The target is a YopX protein domain-containing protein: MRIRGFNEKKQEWVIIEITDGGAMVGLENWYDIASCSVGVSTEKADMRGKEVFQGDIILSYSTDIEMEIKYGCYQSYCPEDKCVMNNIGFYAVGETLKDMPIGPLDEYAIVIANTYGK

The starting antibody Fv, numbered sequentially along each chain, is: VH: QVQLVQSGAEVKKPGSSVKVSCKASGGSLKRVYYSWVRQAPGQGLEWMGGIDPILGTANYAQKFQGRVTITADESTSTAYMELSSLRSEDTAVYYCARANIIDALSGDPRLLGPKIWGQGTTVTVSS VL: QSALTQPASVSASPGQSITISCTGTSSVDLDDEYVSWYQQHPGKAPKLLIFDDNLRASGVSHRFSGSKSGNTASLTISGLQAEDEADYYCASTDDSGNVVFGTGTKVTVL

Backbone model:
């Protein structure tokens, strides 16, 4: 599991990794982190190979729609069950769109910004 | 899906001017760059210039500097190209094309290449 | 501004692969620029195939691939089909939004 945060003193992003054994890699740089900058990696890349994190703003290249990557509870419609389902995980939110699962980000997405602005 | 719709075909006399419009419809419009590209009969693509509507400053290919004016109206999602002092060699199809600008909010913006193309506007210059 | 250099024509039989080269000029070093590729059928607007050297635009067949090495970019079309008969252009875009197109390549399917 990979987590990013912005170090406000150094003015740079820092990543820590929690290994399968529970060891934390990169902790020596995890200080002065802006709490509102912290995001968990989707462990997926966009079309350009850039790792996508919670809080990133992506462009759907085919539709030109911008979306924010979030993690949490979201609702989706299941056609097979003909009902609205509650889901937990990464999802995308657009201004005029219903919340949706992120899917294969490397087929359609380009990271263009993030909610922290750095 | 965003579409670019250009104004109709024009027949012009030498020495006159032509103004072609390009209106974007559909989709979400954040940061984009409009280019104008022409193609004479049987010839290749030739970039004329482009504009970021938010910045309002146009870039021009050196060949067209002084004869072409590119403008944009962000409120109507429309770009314009005006070519003056027309000659017979200006007979061509004129395309608008639009590219995404990425990383604009992070302070290091970058243009992707032209992506969406208009249908083209035929301009014929004859006496 | 000089156009990027492409071969004037390339031809092959259906099912074969072809590669179209695109070489920078004295003022445009493709190692420093991002390259895109366009397909144009007669009477139609260009269609984007590849952007950022090797990224496939949405809905474009995986038979199209792009690469770049030094001052030369390449478009490869595998499994050539009759509908691939068209004109192909490379283009570079600089940081200021200036675009330079290649000379164009006519692909003929034999």
């Amino acid at each position: 599991m990979r987590i990013r945060g912005f170090n406000e003193k150094k003015q740079e992003w820092v990543i820590i990794e929690i290994t399968d054994g529970g060891a934390m890699v990169g902790l020596e740089n995890w200080y002065d982190i802006a709490s509102c900058s912290v995001g968990v990696s989707t462990e997926k890349a966009d079309m350009r190979g850039k790792e996508v994190f919670q809080g990133d703003i992506i462009l759907s290249y085919s539709t030109d729609i911008e979306m924010e990557i979030k993690y949490g509870c979201y609702q989706s419609y299941c056609p097979e069950d003909k009902c609205v389902m509650n889901n937990i995980g990464f999802y995308a939110v657009g201004e005029t769109l219903k919340d949706m699962p992120i899917g294969p980000l490397d087929e359609y997405a380009i990271v263009i910004a993030n909610t922290y602005g750095k | 899906q965003v579409q670019l719709v250009q104004s109709g075909a024009e027949v012009k006399k030498p020495g006159s001017s032509v103004k072609v419009s390009c209106k974007a419809s559909g989709g979400s419009l954040k940061r984009v760059y409009y280019s104008w590209v022409r193609q004479a009969p049987g010839q290749g693509l030739e970039w004329m210039g482009g504009i970021d509507p938010i910045l309002g400053t146009a870039n021009y290919a050196q060949k067209f500097q002084g004869r072409v004016t590119i403008t944009a109206d962000e409120s109507t999602s429309t770009a314009y190209m005006e070519l003056s002092s027309l000659r017979s060699e200006d007979t061509a199809v004129y395309y608008c094309a639009r590219a995404n600008i990425i990383d604009a909010l992070s302070g290091d913006p970058r243009l992707l290449g032209p992506k969406i193309w208009g249908q083209g506007t035929t301009v014929t210059v004859s006496s | 501004q000089s156009a990027l250099t492409q071969p004037a024509s390339v031809s092959a039989s259906p099912g074969q692969s072809i590669t179209i080269s695109c070489t920078g000029t004295s003022s445009v070093d493709l190692d420093d620029e991002y390259v895109s590729w366009y397909q144009q059928h007669p009477g139609k607007a260009p269609k984007l195939l590849i952007f950022d050297d090797n990224l496939r635009a949405s809905g474009v067949s995986h038979r199209f691939s792009g690469s770049k090495s030094g001052n030369t970019a390449s478009l490869t079309i595998s499994g050539l089909q009759a509908e691939d008969e068209a004109d192909y252009y490379c283009a570079s875009t600089d940081d200021s939004g200036n675009v330079v197109f290649g000379t164009g390549t006519k692909v003929t399917v034999l």

All structures and binding changes described here are computed, not measured.

Leucine in place of light-chain Phe51, isoleucine in place of light-chain Leu55 and tyrosine in place of heavy-chain Arg98 push predicted binding sharply downward, so the starting design remains the current lead. In that lead, Arg98 forms a salt bridge with target Asp64, Phe51 packs against target Met47, Tyr61 and Ile110, and Leu55 meets target Met47 and Arg48. The variant has no reliable pose, but losing a charge pair and an aromatic surface plausibly hurts.

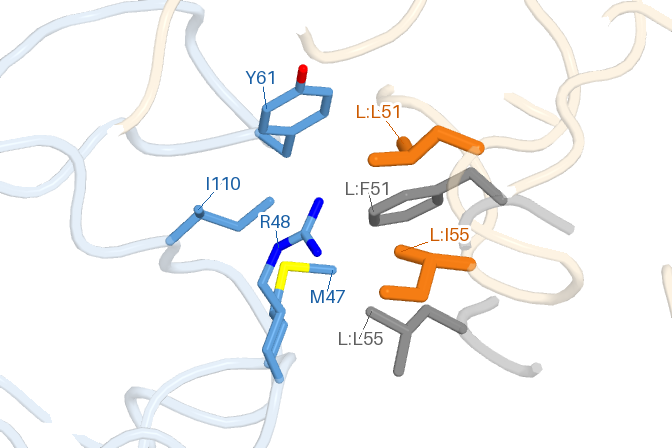
Leucine in place of light-chain Phe51 and isoleucine in place of Leu55, with old side chains gray, new ones orange, and target Met47, Arg48, Tyr61 and Ile110 blue. Throughout, dashed lines are the polar contacts of just the one model drawn; the text goes by what most predictions agree on, which may be fewer bonds.

With leucine in place of heavy-chain Ser28, histidine in place of Asn100 and phenylalanine in place of Ser106, the antibody is expected to bind far less avidly. Asn100 originally rests on target Leu59 and hydrogen-bonds to target Asp64, while both serines only graze the target. The larger side chains may crowd the site, although their placement is uncertain.

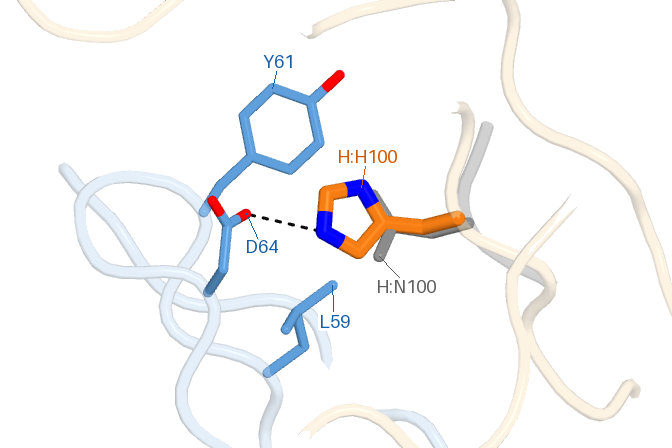
Histidine in place of heavy-chain Asn100, with target Leu59, Tyr61 and Asp64.

The design with glutamate in place of light-chain Asp52, valine in place of Leu55 and phenylalanine in place of Ser58 is predicted to bind worse and is dropped. In the lead, Asp52 brushes target Arg48, Leu55 covers target Met47 and Arg48, and Ser58 meets target Ser62. The fit of CDR-L2 may suffer, but no dependable pose shows how.

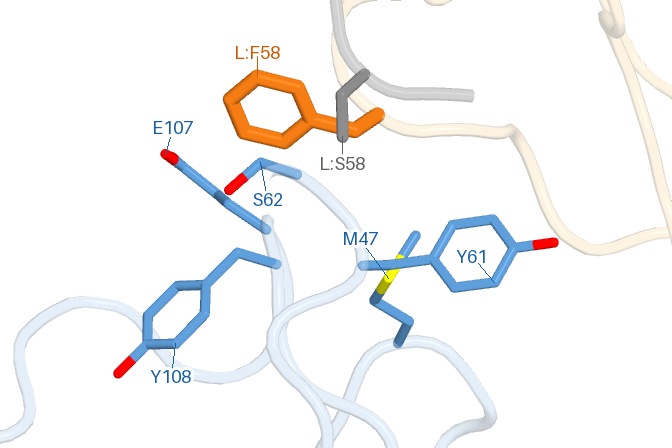
Phenylalanine in place of light-chain Ser58, with target Met47, Tyr61 and Ser62.

For glutamate in place of heavy-chain Lys115 and glutamine in place of light-chain Phe51, computed binding is far worse than that of the current lead. Lys115 normally pairs with target Asp64, lies against target Tyr61 and hydrogen-bonds to that tyrosine's backbone. The new contacts are unresolved, but glutamate could repel Asp64, and glutamine lacks the ring that covered the hydrophobic patch.

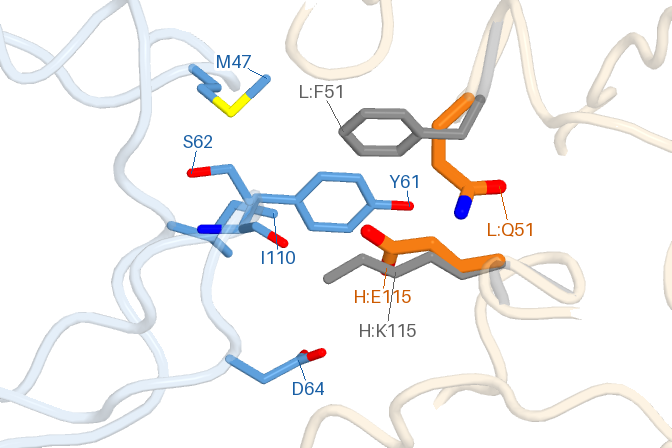
Glutamate in place of heavy-chain Lys115 and glutamine in place of light-chain Phe51, overlaid on the lead's pose with target Met47, Tyr61 and Asp64.

Combining aspartate in place of heavy-chain Ile102 with threonine in place of light-chain Leu55 and arginine in place of Ala57 is strongly unfavorable for modelled binding. Ile102, in CDR-H3, originally nestles against target Arg48, Ile110 and Ile112, while Ala57 skims target Tyr61. No credible pose emerges, perhaps because two hydrophobic contact residues become polar.

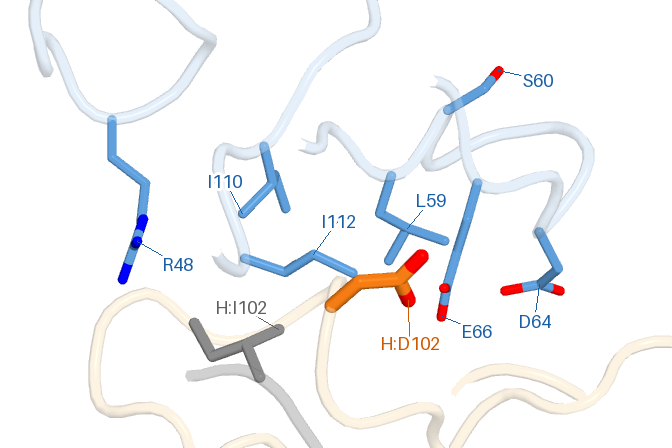
Aspartate in place of heavy-chain Ile102, overlaid on the lead's pose with target Arg48, Ile110 and Ile112.

Glutamine in place of heavy-chain Ile102 and methionine in place of light-chain Leu55 drive predicted binding steeply downward. Neither adds charge, yet the complex cannot be placed with confidence. Glutamine may suit the target's isoleucines poorly, and flexible methionine may fit target Met47 less snugly than leucine.

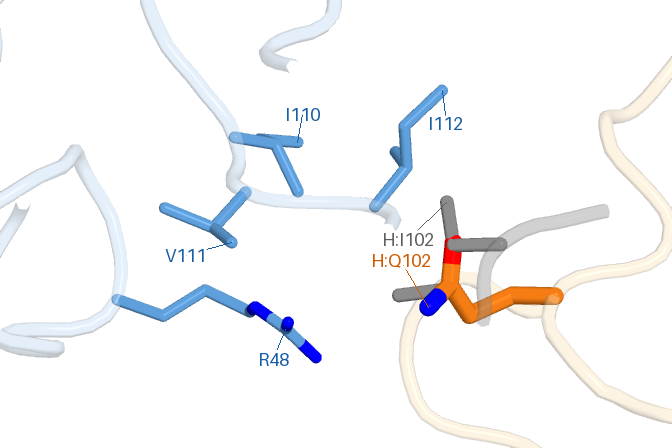
Glutamine in place of heavy-chain Ile102, overlaid on the lead's pose with target Arg48, Ile110 and Ile112.

With arginine in place of heavy-chain Lys30, leucine in place of heavy-chain Lys115 and glutamine in place of light-chain Ser58, the antibody is predicted to bind much less avidly. Lys30 and Ser58 previously meet target Glu66 and Ser62, respectively, and the new geometry is unclear. Arginine preserves charge, whereas leucine cannot form the salt bridge to target Asp64, a likely liability.

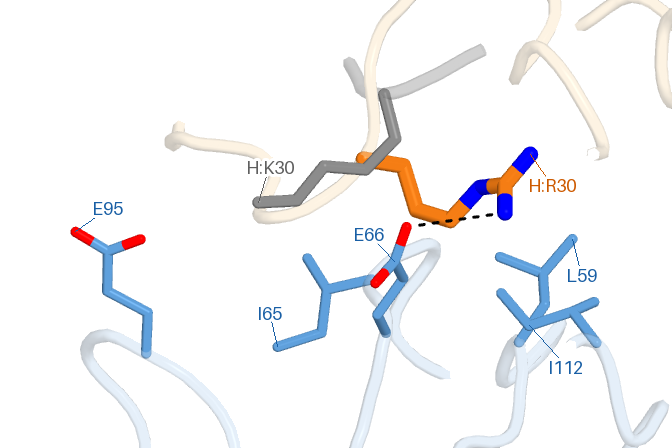
Arginine in place of heavy-chain Lys30, with target Leu59, Glu66 and Glu95.

The design with valine in place of heavy-chain Asp103 and isoleucine in place of light-chain Asn98 is discarded, with far weaker expected binding. In the lead, Asp103 pairs with target Arg48 and shares a backbone hydrogen bond with target Ile112, while Asn98 has no persistent contact. Losing the charge is the simplest explanation, though no trustworthy pose confirms it.

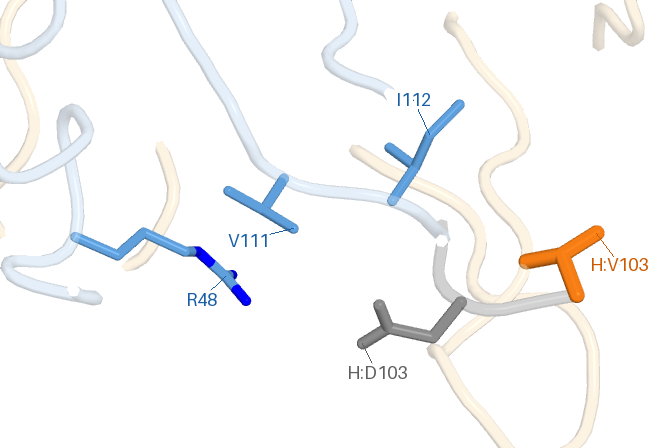
Valine in place of heavy-chain Asp103, with target Arg48, Val111 and Ile112.

For leucine in place of heavy-chain Arg98, serine in place of Asp103 and alanine in place of Ser106, predicted binding falls far below that of the current lead. Ser106 only grazes target Gly117, but the other two supply salt bridges to target Asp64 and Arg48. Removing both charges may explain why the variant finds no settled pose.

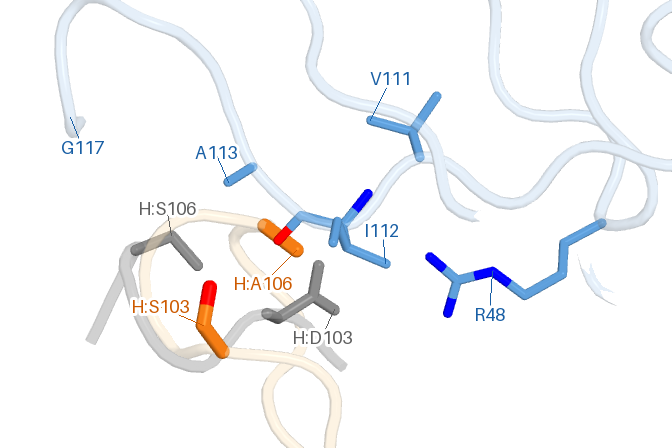
Serine in place of heavy-chain Asp103 and alanine in place of Ser106, overlaid on the lead's pose with target Arg48, Ile112 and Gly117.

Isoleucine in place of heavy-chain Ser28, valine in place of heavy-chain Ile102 and methionine in place of light-chain Phe51 are together highly unfavorable for computed binding. Ile102 and Phe51 both originally contact target Ile110, and their replacements remain hydrophobic. Shape may therefore matter too, although the uncertain pose and accompanying Ser28 mutation limit that inference.

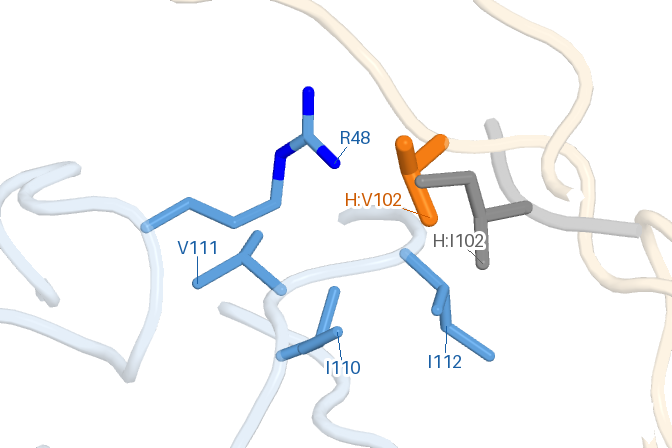
Valine in place of heavy-chain Ile102, with target Arg48, Ile110 and Ile112.

With tyrosine in place of heavy-chain Lys30, valine in place of heavy-chain Leu105 and glutamate in place of light-chain Asp52, the antibody is expected to bind less avidly. The original residues touch target Glu66, Ala113 and, faintly, Arg48, respectively. Their replacements cannot be located reliably, but removing a positive charge beside Glu66 could contribute.

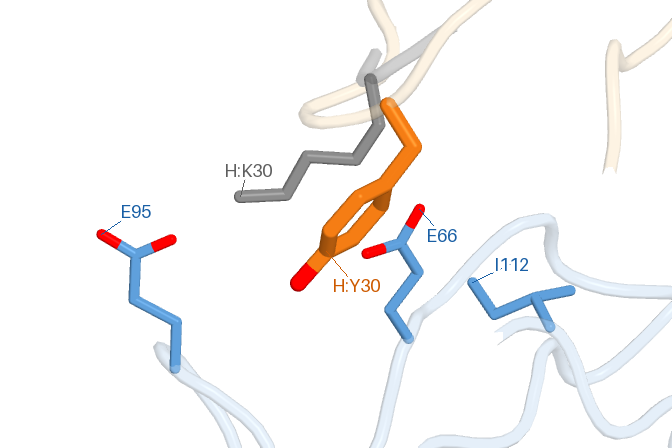
Tyrosine in place of heavy-chain Lys30, overlaid on the lead's pose with target Glu66, Glu95 and Ile112.

The design with histidine in place of heavy-chain Leu29 and glutamate in place of both Ala104 and Arg110 is predicted to bind better and becomes the current lead. Arg110 sat close to the like-charged target Arg48, whereas Glu110 forms a salt bridge with it, as light-chain Asp52 now does. Unlike the disengaged leucine, His29 packs against target Leu59, Asp64 and Glu66, hydrogen-bonding to Glu66 and, backbone to backbone, to Asp64. Glu104 makes only glancing contact.

Elsewhere, heavy-chain Asp103 loses its bonds to target Arg48 and Ile112, and heavy-chain Ile102 leaves target Ile110. Relieved repulsion and closer CDR-H1 engagement plausibly outweigh these losses, though their contributions cannot be separated.

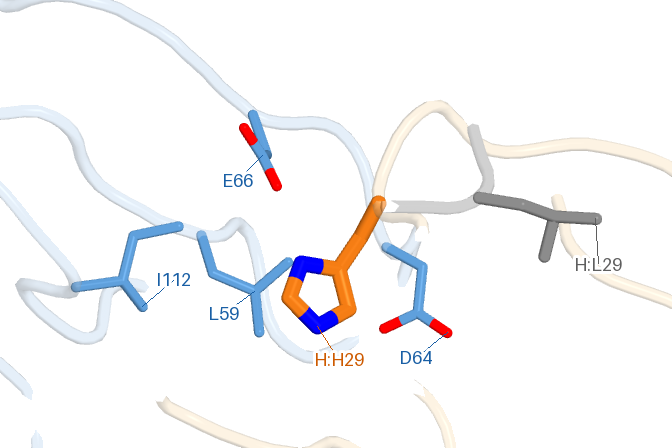
Histidine in place of heavy-chain Leu29, with target Leu59, Asp64 and Glu66.

For leucine in place of heavy-chain Asp52, aspartate in place of heavy-chain Leu105 and arginine in place of light-chain Asn54, modelled binding exceeds that of the current lead, and all three are retained. Leu105 lay against target Gly117 and Lys118, while Asp105 just reaches that lysine, offering a complementary charge. The other two positions lack stable target contacts before and after. Heavy-chain Arg31 gains a salt bridge to target Glu66, while heavy-chain His29 gives up target Leu59 and its backbone bond. The benefit may be partly indirect.

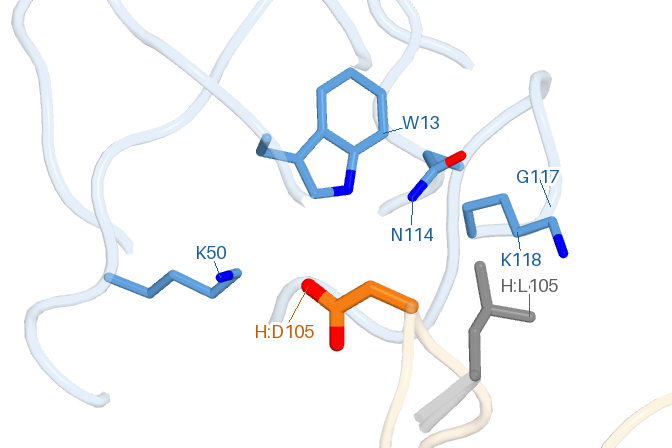
Aspartate in place of heavy-chain Leu105, with target Gly117 and Lys118.

Tyrosine in place of heavy-chain Pro109 together with valine in place of light-chain Asp94 is favorable for predicted binding, and both mutations carry forward. Neither position consistently touches the target in either design. Heavy-chain Asp103 gains packing on target Ala113, and heavy-chain Ile102 loses it on target Arg48. These contacts do not clearly explain the improvement.

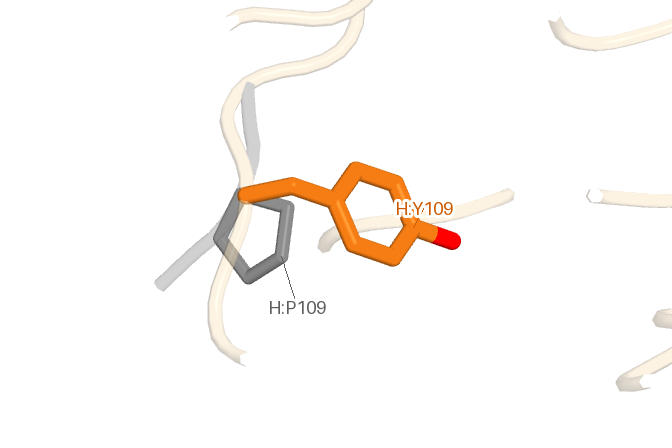
Tyrosine in place of heavy-chain Pro109, with no target residue near enough to draw.

Threonine in place of heavy-chain Ser106, isoleucine in place of heavy-chain Leu112 and leucine in place of light-chain Tyr34 push computed binding sharply downward, leaving the current lead unchanged. Position 106 stays out of contact, and heavy-chain Ile112 packs more closely on target Ile110. However, Leu34 scarcely reaches target Arg48, on which the tyrosine rested. Heavy-chain Asp105 also loses a salt bridge to target Lys118, and light-chain Leu55 parts from target Met47. These losses probably outweigh the added packing.

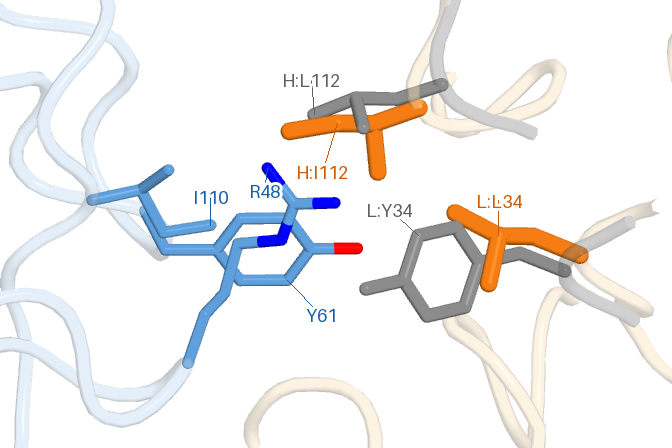
Isoleucine in place of heavy-chain Leu112 and leucine in place of light-chain Tyr34, with target Arg48, Tyr61 and Ile110.

The best design overall, predicted to bind far better than the start, is: VH: QVQLVQSGAEVKKPGSSVKVSCKASGGSHKRVYYSWVRQAPGQGLEWMGGILPILGTANYAQKFQGRVTITADESTSTAYMELSSLRSEDTAVYYCARANIIDEDSGDYELLGPKIWGQGTTVTVSS VL: QSALTQPASVSASPGQSITISCTGTSSVDLDDEYVSWYQQHPGKAPKLLIFDDRLRASGVSHRFSGSKSGNTASLTISGLQAEDEADYYCASTVDSGNVVFGTGTKVTVL

It carries heavy-chain His29, Leu52, Glu104, Asp105, Tyr109 and Glu110, plus light-chain Arg54 and Val94, and its interface is modelled with confidence.

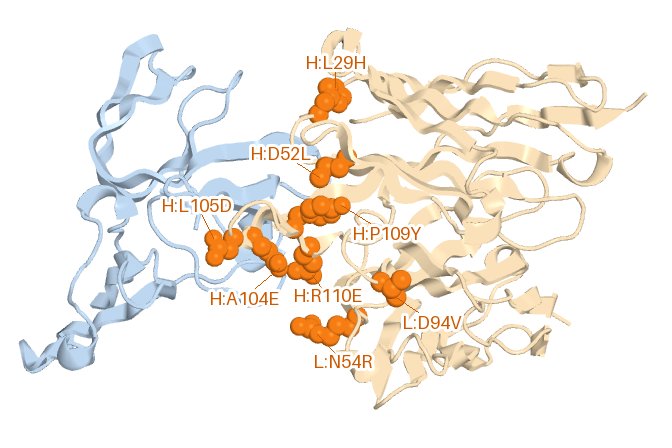
The final complex, with the target pale blue, the antibody pale orange and mutated side chains as orange spheres.

Against this target, the predictions favor complementary charges around well-fitted hydrophobic contacts. Basic heavy-chain Arg98 and Lys115 engage target Asp64, supported by a hydrogen bond from heavy-chain Asn100, and heavy-chain Arg31 pairs with target Glu66. Acidic heavy-chain Glu110 and light-chain Asp52 suit target Arg48, as heavy-chain Asp105 suits target Lys118. Light-chain Leu48, Phe51 and Leu55 cover the patch formed by target Met47, Tyr61 and Ile110, while aromatic light-chain Tyr34 lies against target Arg48. Heavy-chain Ile102 and the backbone of its neighbor Asp103 hold target Ile112.

Because every mutation is tested alongside others, individual preferences remain inferences. The predictions disfavor a positive charge beside target Arg48, removal of the partners of target Asp64, and smaller or more polar side chains at heavy-chain 102 and light-chain 51.